# Tuning a nanobody's loops against a bacterial acetyltransferase

The target is [ribosomal protein bS18]-alanine N-acetyltransferase from Pseudomonadota: MSAPQRSPASVRQRGGAAAPGHGLRLRPMTAADLDAVIEIEHAAYGFPWTRGNFVDSLAAGHRGELLVHANGSVIGYCLAMRGVDEMHLLNLTVAPRHQRQGHACRLLDALERHCRALGIGRIWLEVRMSNAGARRLYLRRGFVETGLRRGYYPAGAAGREDALVMQLELPAGRSDAPSDALDR

The starting binder is a 125-residue nanobody: QVQLVETGGGLVQAGGSLRLSCAASGRGFRMYAMAWFRQAPGTEREFVALIDYREYTEYADSVKGRFVISRDNDKNMAYLQMNSLKSEDTAIYYCGAASVLGPGLGRYPSDYQYWGQGTQVTVSS

Backbone model:
Amino acid sequence: MSAPQRSPASVRQRGGAAAPGHGLRLRPMTAADLDAVIEIEHAAYGFPWTRGNFVDSLAAGHRGELLVHANGSVIGYCLAMRGVDEMHLLNLTVAPRHQRQGHACRLLDALERHCRALGIGRIWLEVRMSNAGARRLYLRRGFVETGLRRGYYPAGAAGREDALVMQLELPAGRSDAPSDALDR
Amino acid sequence: QVQLVETGGGLVQAGGSLRLSCAASGRGFRMYAMAWFRQAPGTEREFVALIDYREYTEYADSVKGRFVISRDNDKNMAYLQMNSLKSEDTAIYYCGAASVLGPGLGRYPSDYQYWGQGTQVTVSS
């Protein structure tokens, strides 16, 4: 799916001694962003989403969010589809030149905050078996492996590649009333 | 929101073939999971096949090797090619669409938010 980035620690985000971190903000993706998004998508993946996929994702009402530098350049993006009780993370991408700087975590943090504000208790995703970096990131974020989808991803001449299905339970506002606690 | 119309049903002899089409209207088709279910009288809707936005497919065991689901995203169409038909394939076939599938979902009618009116397939022995 994506080439996620993990922030190493709080001190690693300083841009120097003076004014770290001023250049980043999150904002909704719109159709006007798609030229920049597609450029990143094609640079990041061997089997990128098409423009049609992004257009249709926004038209379907999926949550699209960008991480943007103050100079206007797009650093990365996240698309997710809301269900009744879960959020399906469809695409989490950081531009190759900006990877390994914690930006994937910033996008995931925003998605988790959004889920909590809506009362959504789970995020789930597919990830290529071969994408060890993304798998490690998701495990560190508390995702657990819950299934396998055989042949889910295209792999060119090699045919198809399996996906791991991973799921993150979010701390919910569920009541600790005795009826809900009977099974522990 | 999304409207689905199935066509292509009819009467066919056992061993024959039939192709069902599902025309979708509305926005966002490329990102929908599309599925075919079927229902014989007095039964629940039974999963037949699905194809998600990545064109990943799954089939019920009873149809594997005989049926092929496909999609044409430029035409907003999903198809079910049914080969080697048997009398037990007789049913009303419904096209379903989901803009949201959770983990491990896709095989139950409750996983799909939009449905067509159905098209009858009758396989004579």

The site spans a target helix carrying Asp56, strands carrying Leu90 and Trp124, and a loop carrying Tyr152. The binder's CDR1 starts against the helix, CDR2 against Trp49, Leu90 and Tyr152, and CDR3 against Met81 and Trp124. Numbering is sequential along each chain and follows no antibody scheme.

Every structure and binding outcome here comes from a computational prediction, and none has been measured. Each variant mutates the running best binder and is compared with it.

## CDR3 near target Arg149

Is complex formation predicted to be favoured or disfavoured by G104R? The binder's Gly104 only grazes target Arg149.

Result: Favoured, and G104R is carried forward. The arginine also just grazes Arg149, but neighbouring binder Leu105 now packs against it. The benefit may be indirect, since replacing glycine restricts a loop's shape.

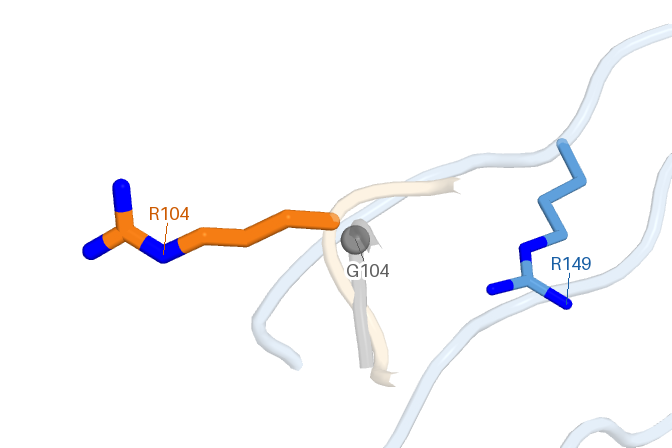
G104R near target Arg149, with the old side chain in gray, the new one in orange and target residues in blue. In every panel, a dashed line is a polar contact in that particular model; the text counts only contacts that most of the models share.

Is the G28F/P103F/L105W variant a stronger predicted binder than the running best? Gly28 skims the target helix, Pro103 rests on target Trp124 and Gln167, and Leu105 on Arg149.

Result: No, far weaker. No reliable pose emerges. Three new aromatic rings may crowd the interface, but their effects cannot be separated.

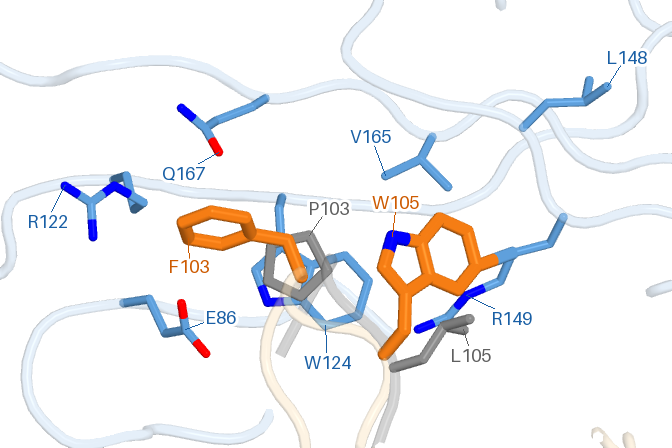
P103F and L105W, with target residues including Trp124, Arg149 and Gln167.

## Aromatic side chains in CDR1 and CDR2

Going by the prediction, is Y53G worth synthesizing for tighter binding? Binder Tyr53 lies against target Trp49 and Leu90.

Result: No, it probably binds much worse. The binder cannot be placed with confidence. Glycine likely leaves a gap where the ring covered hydrophobic surface.

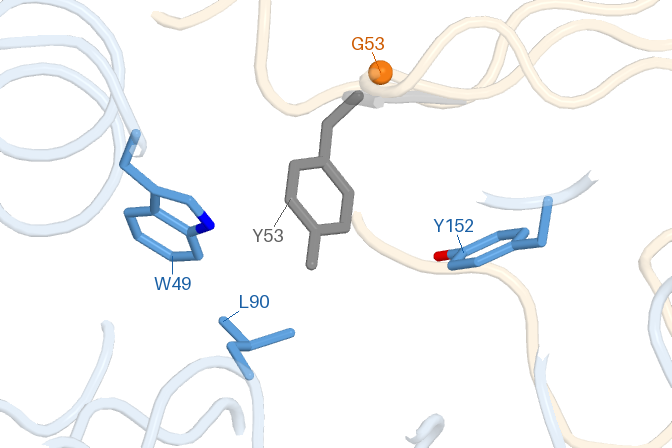
Y53G beside target Trp49, Leu90 and Tyr152.

Is F29P expected to enhance binding? Binder Phe29 makes only light contact with target Asp56.

Result: No, it sharply reduces predicted binding. The pose becomes uncertain, which so small a contact hardly explains. Proline may distort CDR1, since it restricts the backbone and lacks an amide hydrogen.

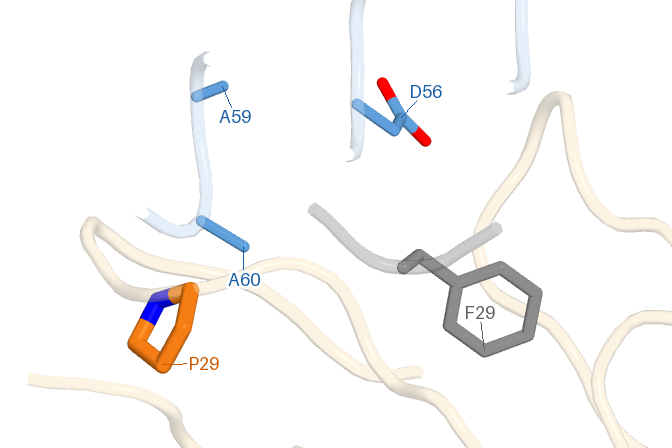
F29P laid onto the earlier design's pose, near target Asp56, Ala59 and Ala60.

What verdict does the prediction give Y56S/L101K/R104Y? Binder Tyr56 packs against target Tyr152, Leu101 brushes His88 and Trp124, and Arg104 brushes Arg149.

Result: Very unfavourable; modelled binding falls steeply. There is no dependable pose to inspect. Losing the ring at 56 is one possible cause, though either CDR3 mutation could contribute.

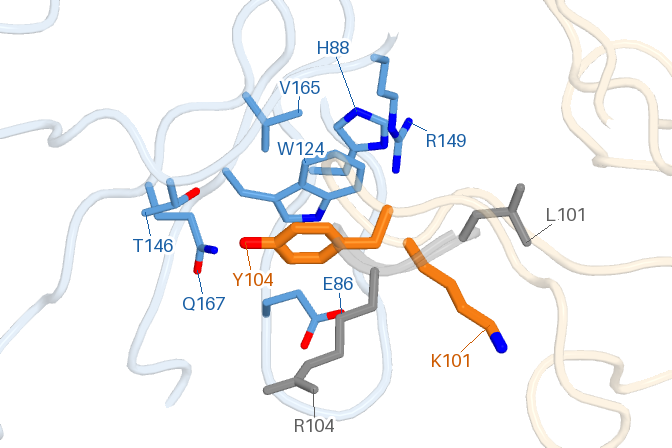
L101K and R104Y laid onto the earlier design's pose, near target Glu86, His88, Trp124 and Arg149.

## The target's strands and Tyr152 loop

Is predicted binding lower or higher after V100E/L101P/G102I? Val100 sits on target Met81 and Gly83, Leu101 is at the edge of His88 and Trp124, and Gly102's backbone hydrogen-bonds to Arg149.

Result: Higher, and all three mutations join the running best. Pro101 settles against target Met81, Arg82, Gly83, Glu86, His88 and Trp124. Ile102 keeps the backbone bond, Glu100 makes only glancing contacts, and binder Pro103 leaves Gln167. A stiffer, better-seated CDR3 is plausible, but no single mutation can take the credit.

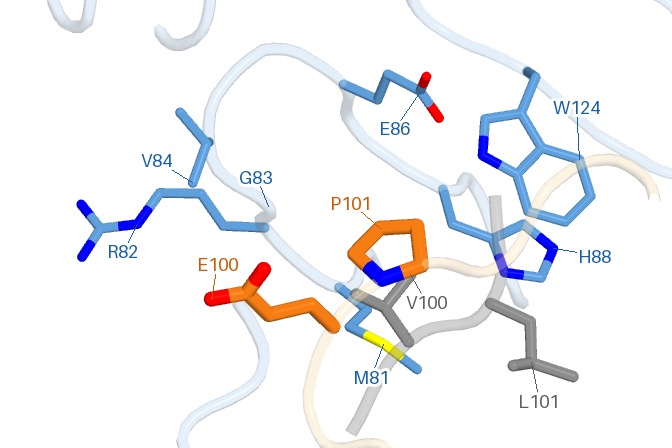
L101P and V100E, with the old binder laid onto the new pose, beside target Met81, Glu86, His88 and Trp124.

Does the prediction favour or disfavour complex formation with Y32K/R54I/E100K? Tyr32 grazes target Ala60, Arg54 lies along Tyr152 and Tyr153, and Glu100 skims Met81, Arg82 and Val84.

Result: Strongly disfavoured. No convincing pose is found. With every loop altered and a charge reversed, the cause stays open.

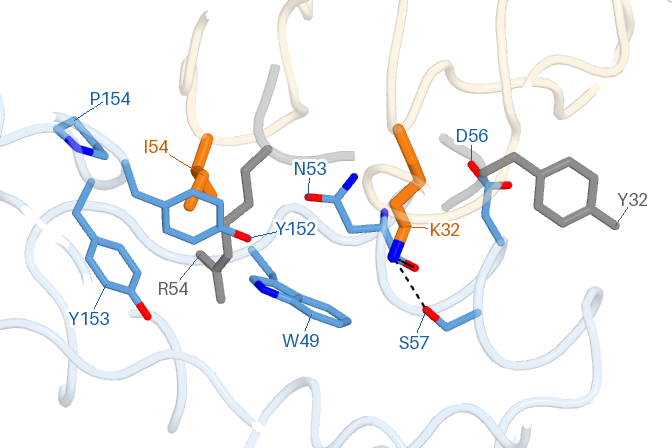
R54I and Y32K, with target residues including Asp56, Tyr152 and Tyr153.

Is Y56V predicted to bind more strongly than the running best? Binder Tyr56 now contacts both Arg149 and Tyr152 of the target.

Result: No, much more weakly. Valine still reaches Tyr152 but loses Arg149. Binder Asp52's hydrogen bond to Tyr152 disappears, as do the backbone bonds from Ile102 and Pro103 to Arg149. The large ring seems to brace a target loop that both CDR2 and CDR3 grip.

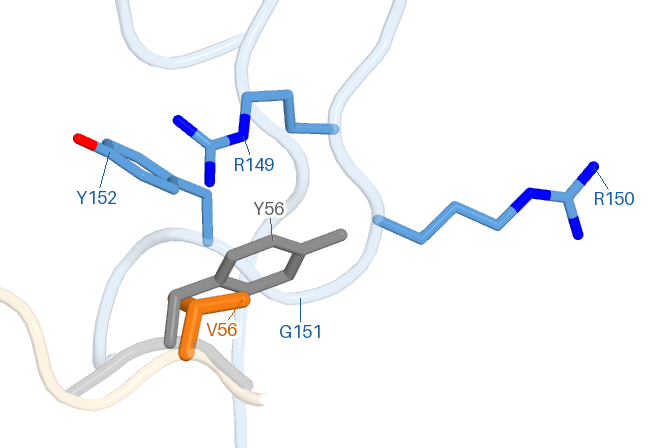
Y56V against the target stretch from Arg149 to Tyr152.

Is Y32F/Y53T/L105T worth making if the goal is tighter predicted binding? Tyr32 and Leu105 lightly touch target Ala60 and Arg149 respectively, while Tyr53 covers Trp49 and Leu90.

Result: No, it probably binds far worse. The model gives no trustworthy pose. This fits a need for a ring at 53, as Y53G suggests, though the other mutations may share the blame.

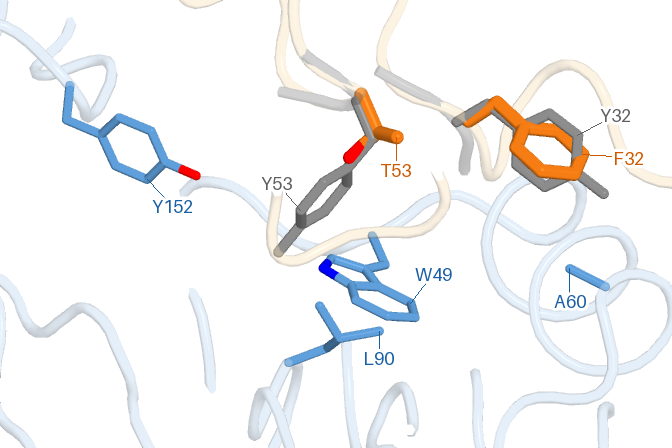
Y53T and Y32F laid onto the earlier design's pose, near target Trp49, Ala60 and Leu90.

## CDR1 along the helix

Does F29W enhance modelled binding? In the running best, Phe29 forms a backbone hydrogen bond with target Asp56.

Result: No, it reduces it. Trp29 merely brushes Asp56, and the bond is gone. The bulkier ring may nudge the backbone out of position.

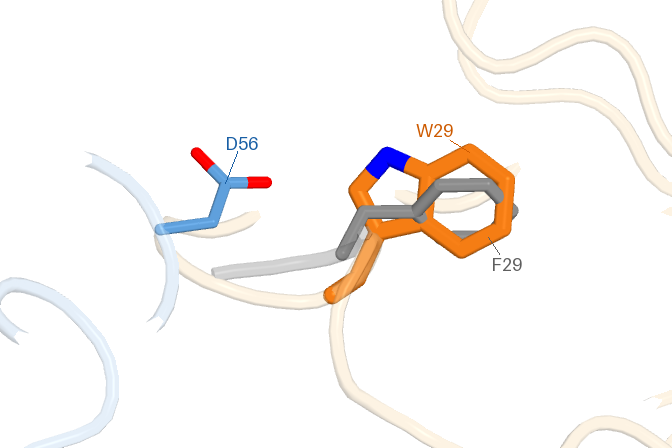
F29W next to target Asp56.

What is the predicted verdict on G28A? Binder Gly28 passes lightly over target Asp56, Ala59 and Ala60.

Result: Unfavourable; computed binding goes down. Alanine gains packing against Ala60, but over in CDR3, Pro103 loses its backbone bond to target Arg149. Even a methyl group may shift how the binder sits.

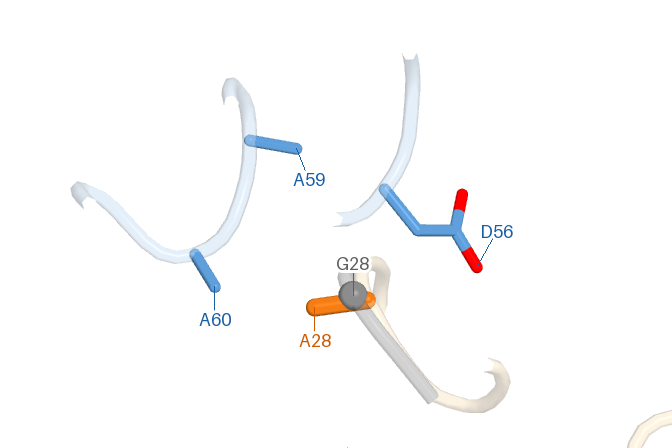
G28A facing target Asp56, Ala59 and Ala60.

Is expected binding lower or higher after Y32I? Binder Tyr32 has only a marginal contact with target Ala60.

Result: Much lower. The pose can no longer be trusted, and the original contact does not explain why. The tyrosine may support the binder's own loops.

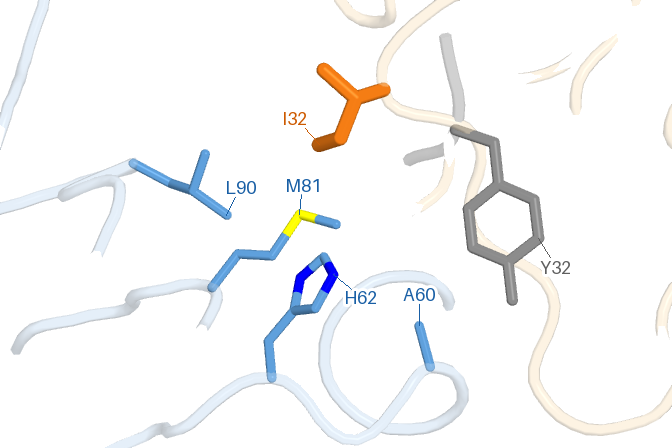
Y32I near target Ala60, His62, Met81 and Leu90.

Is complex formation computed to be favoured or disfavoured by G28P? The glycine being replaced skims target Asp56, Ala59 and Ala60.

Result: Disfavoured. Proline presses against Asp56 and Ala59, but binder Arg27 loses its hold on Ala59, and Phe29 its backbone bond to Asp56. As with alanine, the added packing seems to cost a better contact elsewhere.

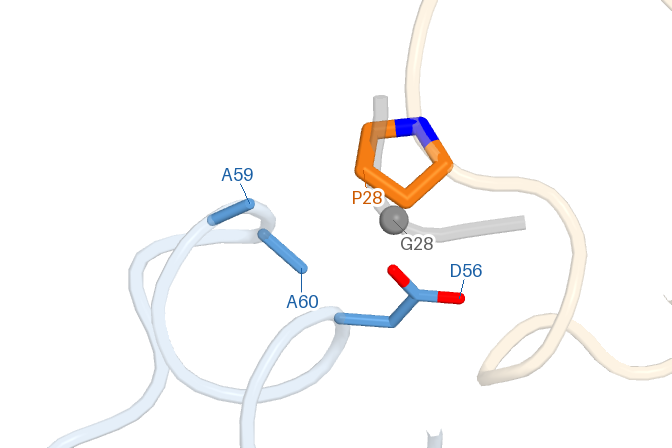
G28P against target Asp56, Ala59 and Ala60.

## Around Trp49, His88 and Ala59

Is Y53F/A98S/Q113D a stronger predicted binder than the running best? Tyr53 rests on target Trp49 and Leu90, while binder Ala98 and Gln113 have no consistent target contact.

Result: Yes, stronger, and all three are kept. The pose shifts. Phe53 stays on Trp49, while binder Pro101 takes up Leu90 and leaves Met81, Arg82 and Gly83. Glu100 now packs against and hydrogen-bonds to target His88. Ser98 and Asp113 still make no steady contact. The hydroxyl at 53 appears dispensable, but which mutation drives the gain is unresolved.

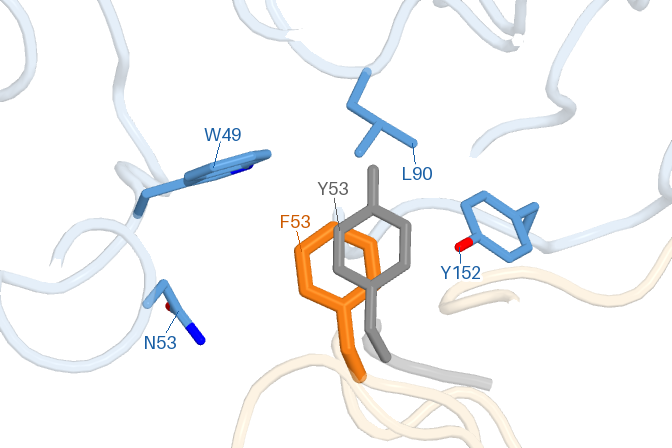
Y53F with target Trp49, Asn53, Leu90 and Tyr152.

On predicted affinity, is I102R worth synthesizing? Binder Ile102 packs against target His88, Glu126 and Tyr152.

Result: Yes, likely worth it, and it becomes the running best. Arg102 lies along Arg149 and Tyr152, despite sharing Arg149's positive charge. Binder Arg54 gains a salt bridge to Glu126, Tyr56 a hydrogen bond to Arg150's backbone, and Pro101 a contact with His62. These gains may outweigh the repulsion, perhaps because removing isoleucine opens access to Glu126.

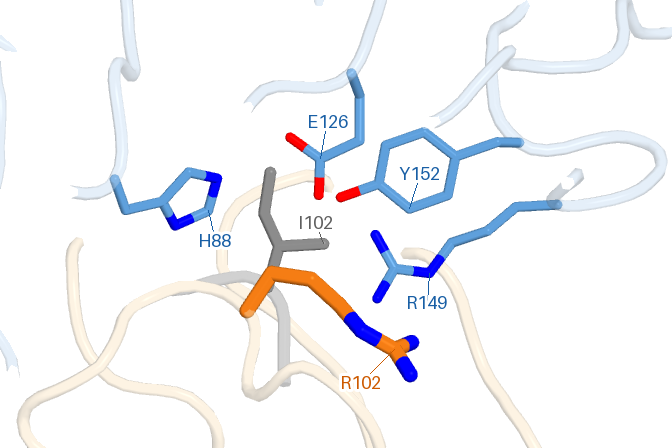
I102R among target His88, Glu126, Arg149 and Tyr152.

Does G28F on its own enhance predicted binding? Gly28 now grazes target Asp56 and Ala59.

Result: No, it reduces it. The ring packs against Ala59 and Ala60, but the binder loses Arg27's contact with Ala59 and Phe29's backbone bond to Asp56. Alanine, proline and phenylalanine all fare worse here, suggesting that CDR1 needs glycine's small size or flexibility.

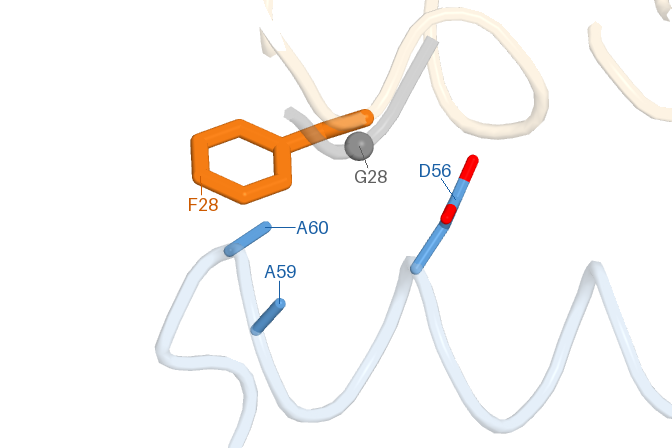
G28F beside target Asp56, Ala59 and Ala60.

## What this target wants

The best design carries Y53F, A98S, V100E, L101P, G102R, G104R and Q113D. It has a confidently modelled interface and is predicted to bind far better than the starting nanobody.

Its sequence is: QVQLVETGGGLVQAGGSLRLSCAASGRGFRMYAMAWFRQAPGTEREFVALIDFREYTEYADSVKGRFVISRDNDKNMAYLQMNSLKSEDTAIYYCGASSEPRPRLGRYPSDYDYWGQGTQVTVSS

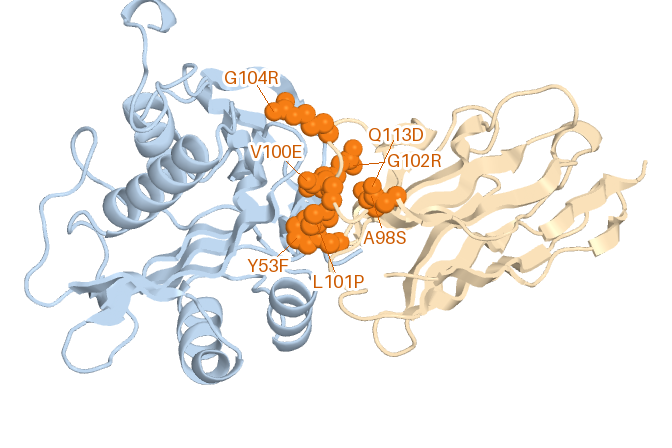
The final complex, with the target in pale blue, the binder in pale orange and side chains that differ from the start as orange spheres.

At the helix, the predictions favour leaving CDR1 intact, including Gly28, Phe29 and Tyr32. Binder Arg30 forms a salt bridge with target Asp56, and Met31 nestles among Trp49, Asn53, Asp56, Ser57 and His62, though neither binder residue was varied.

In CDR2, they favour aromatic rings at 53, against target Trp49, and at 56, against Tyr152. Binder Asp52 and Arg54 hydrogen-bond to Tyr152, and Arg54 also pairs with Glu126.

In CDR3, they favour arginines at 102 and 104, along with Glu100 and Pro101, which were only introduced together. Glu100 bonds to target His88, and Pro101 packs against His62, Met81 and Leu90. In the final pose, Arg104 rests on Trp124, forms a salt bridge with Glu86 and hydrogen-bonds to Gln167, while backbone bonds from 103 and 104 hold Arg149.

The predictions argue against adding a side chain at 28, putting proline or tryptophan at 29, stripping the rings from 32, 53 or 56, and trading backbone hydrogen bonds for extra packing.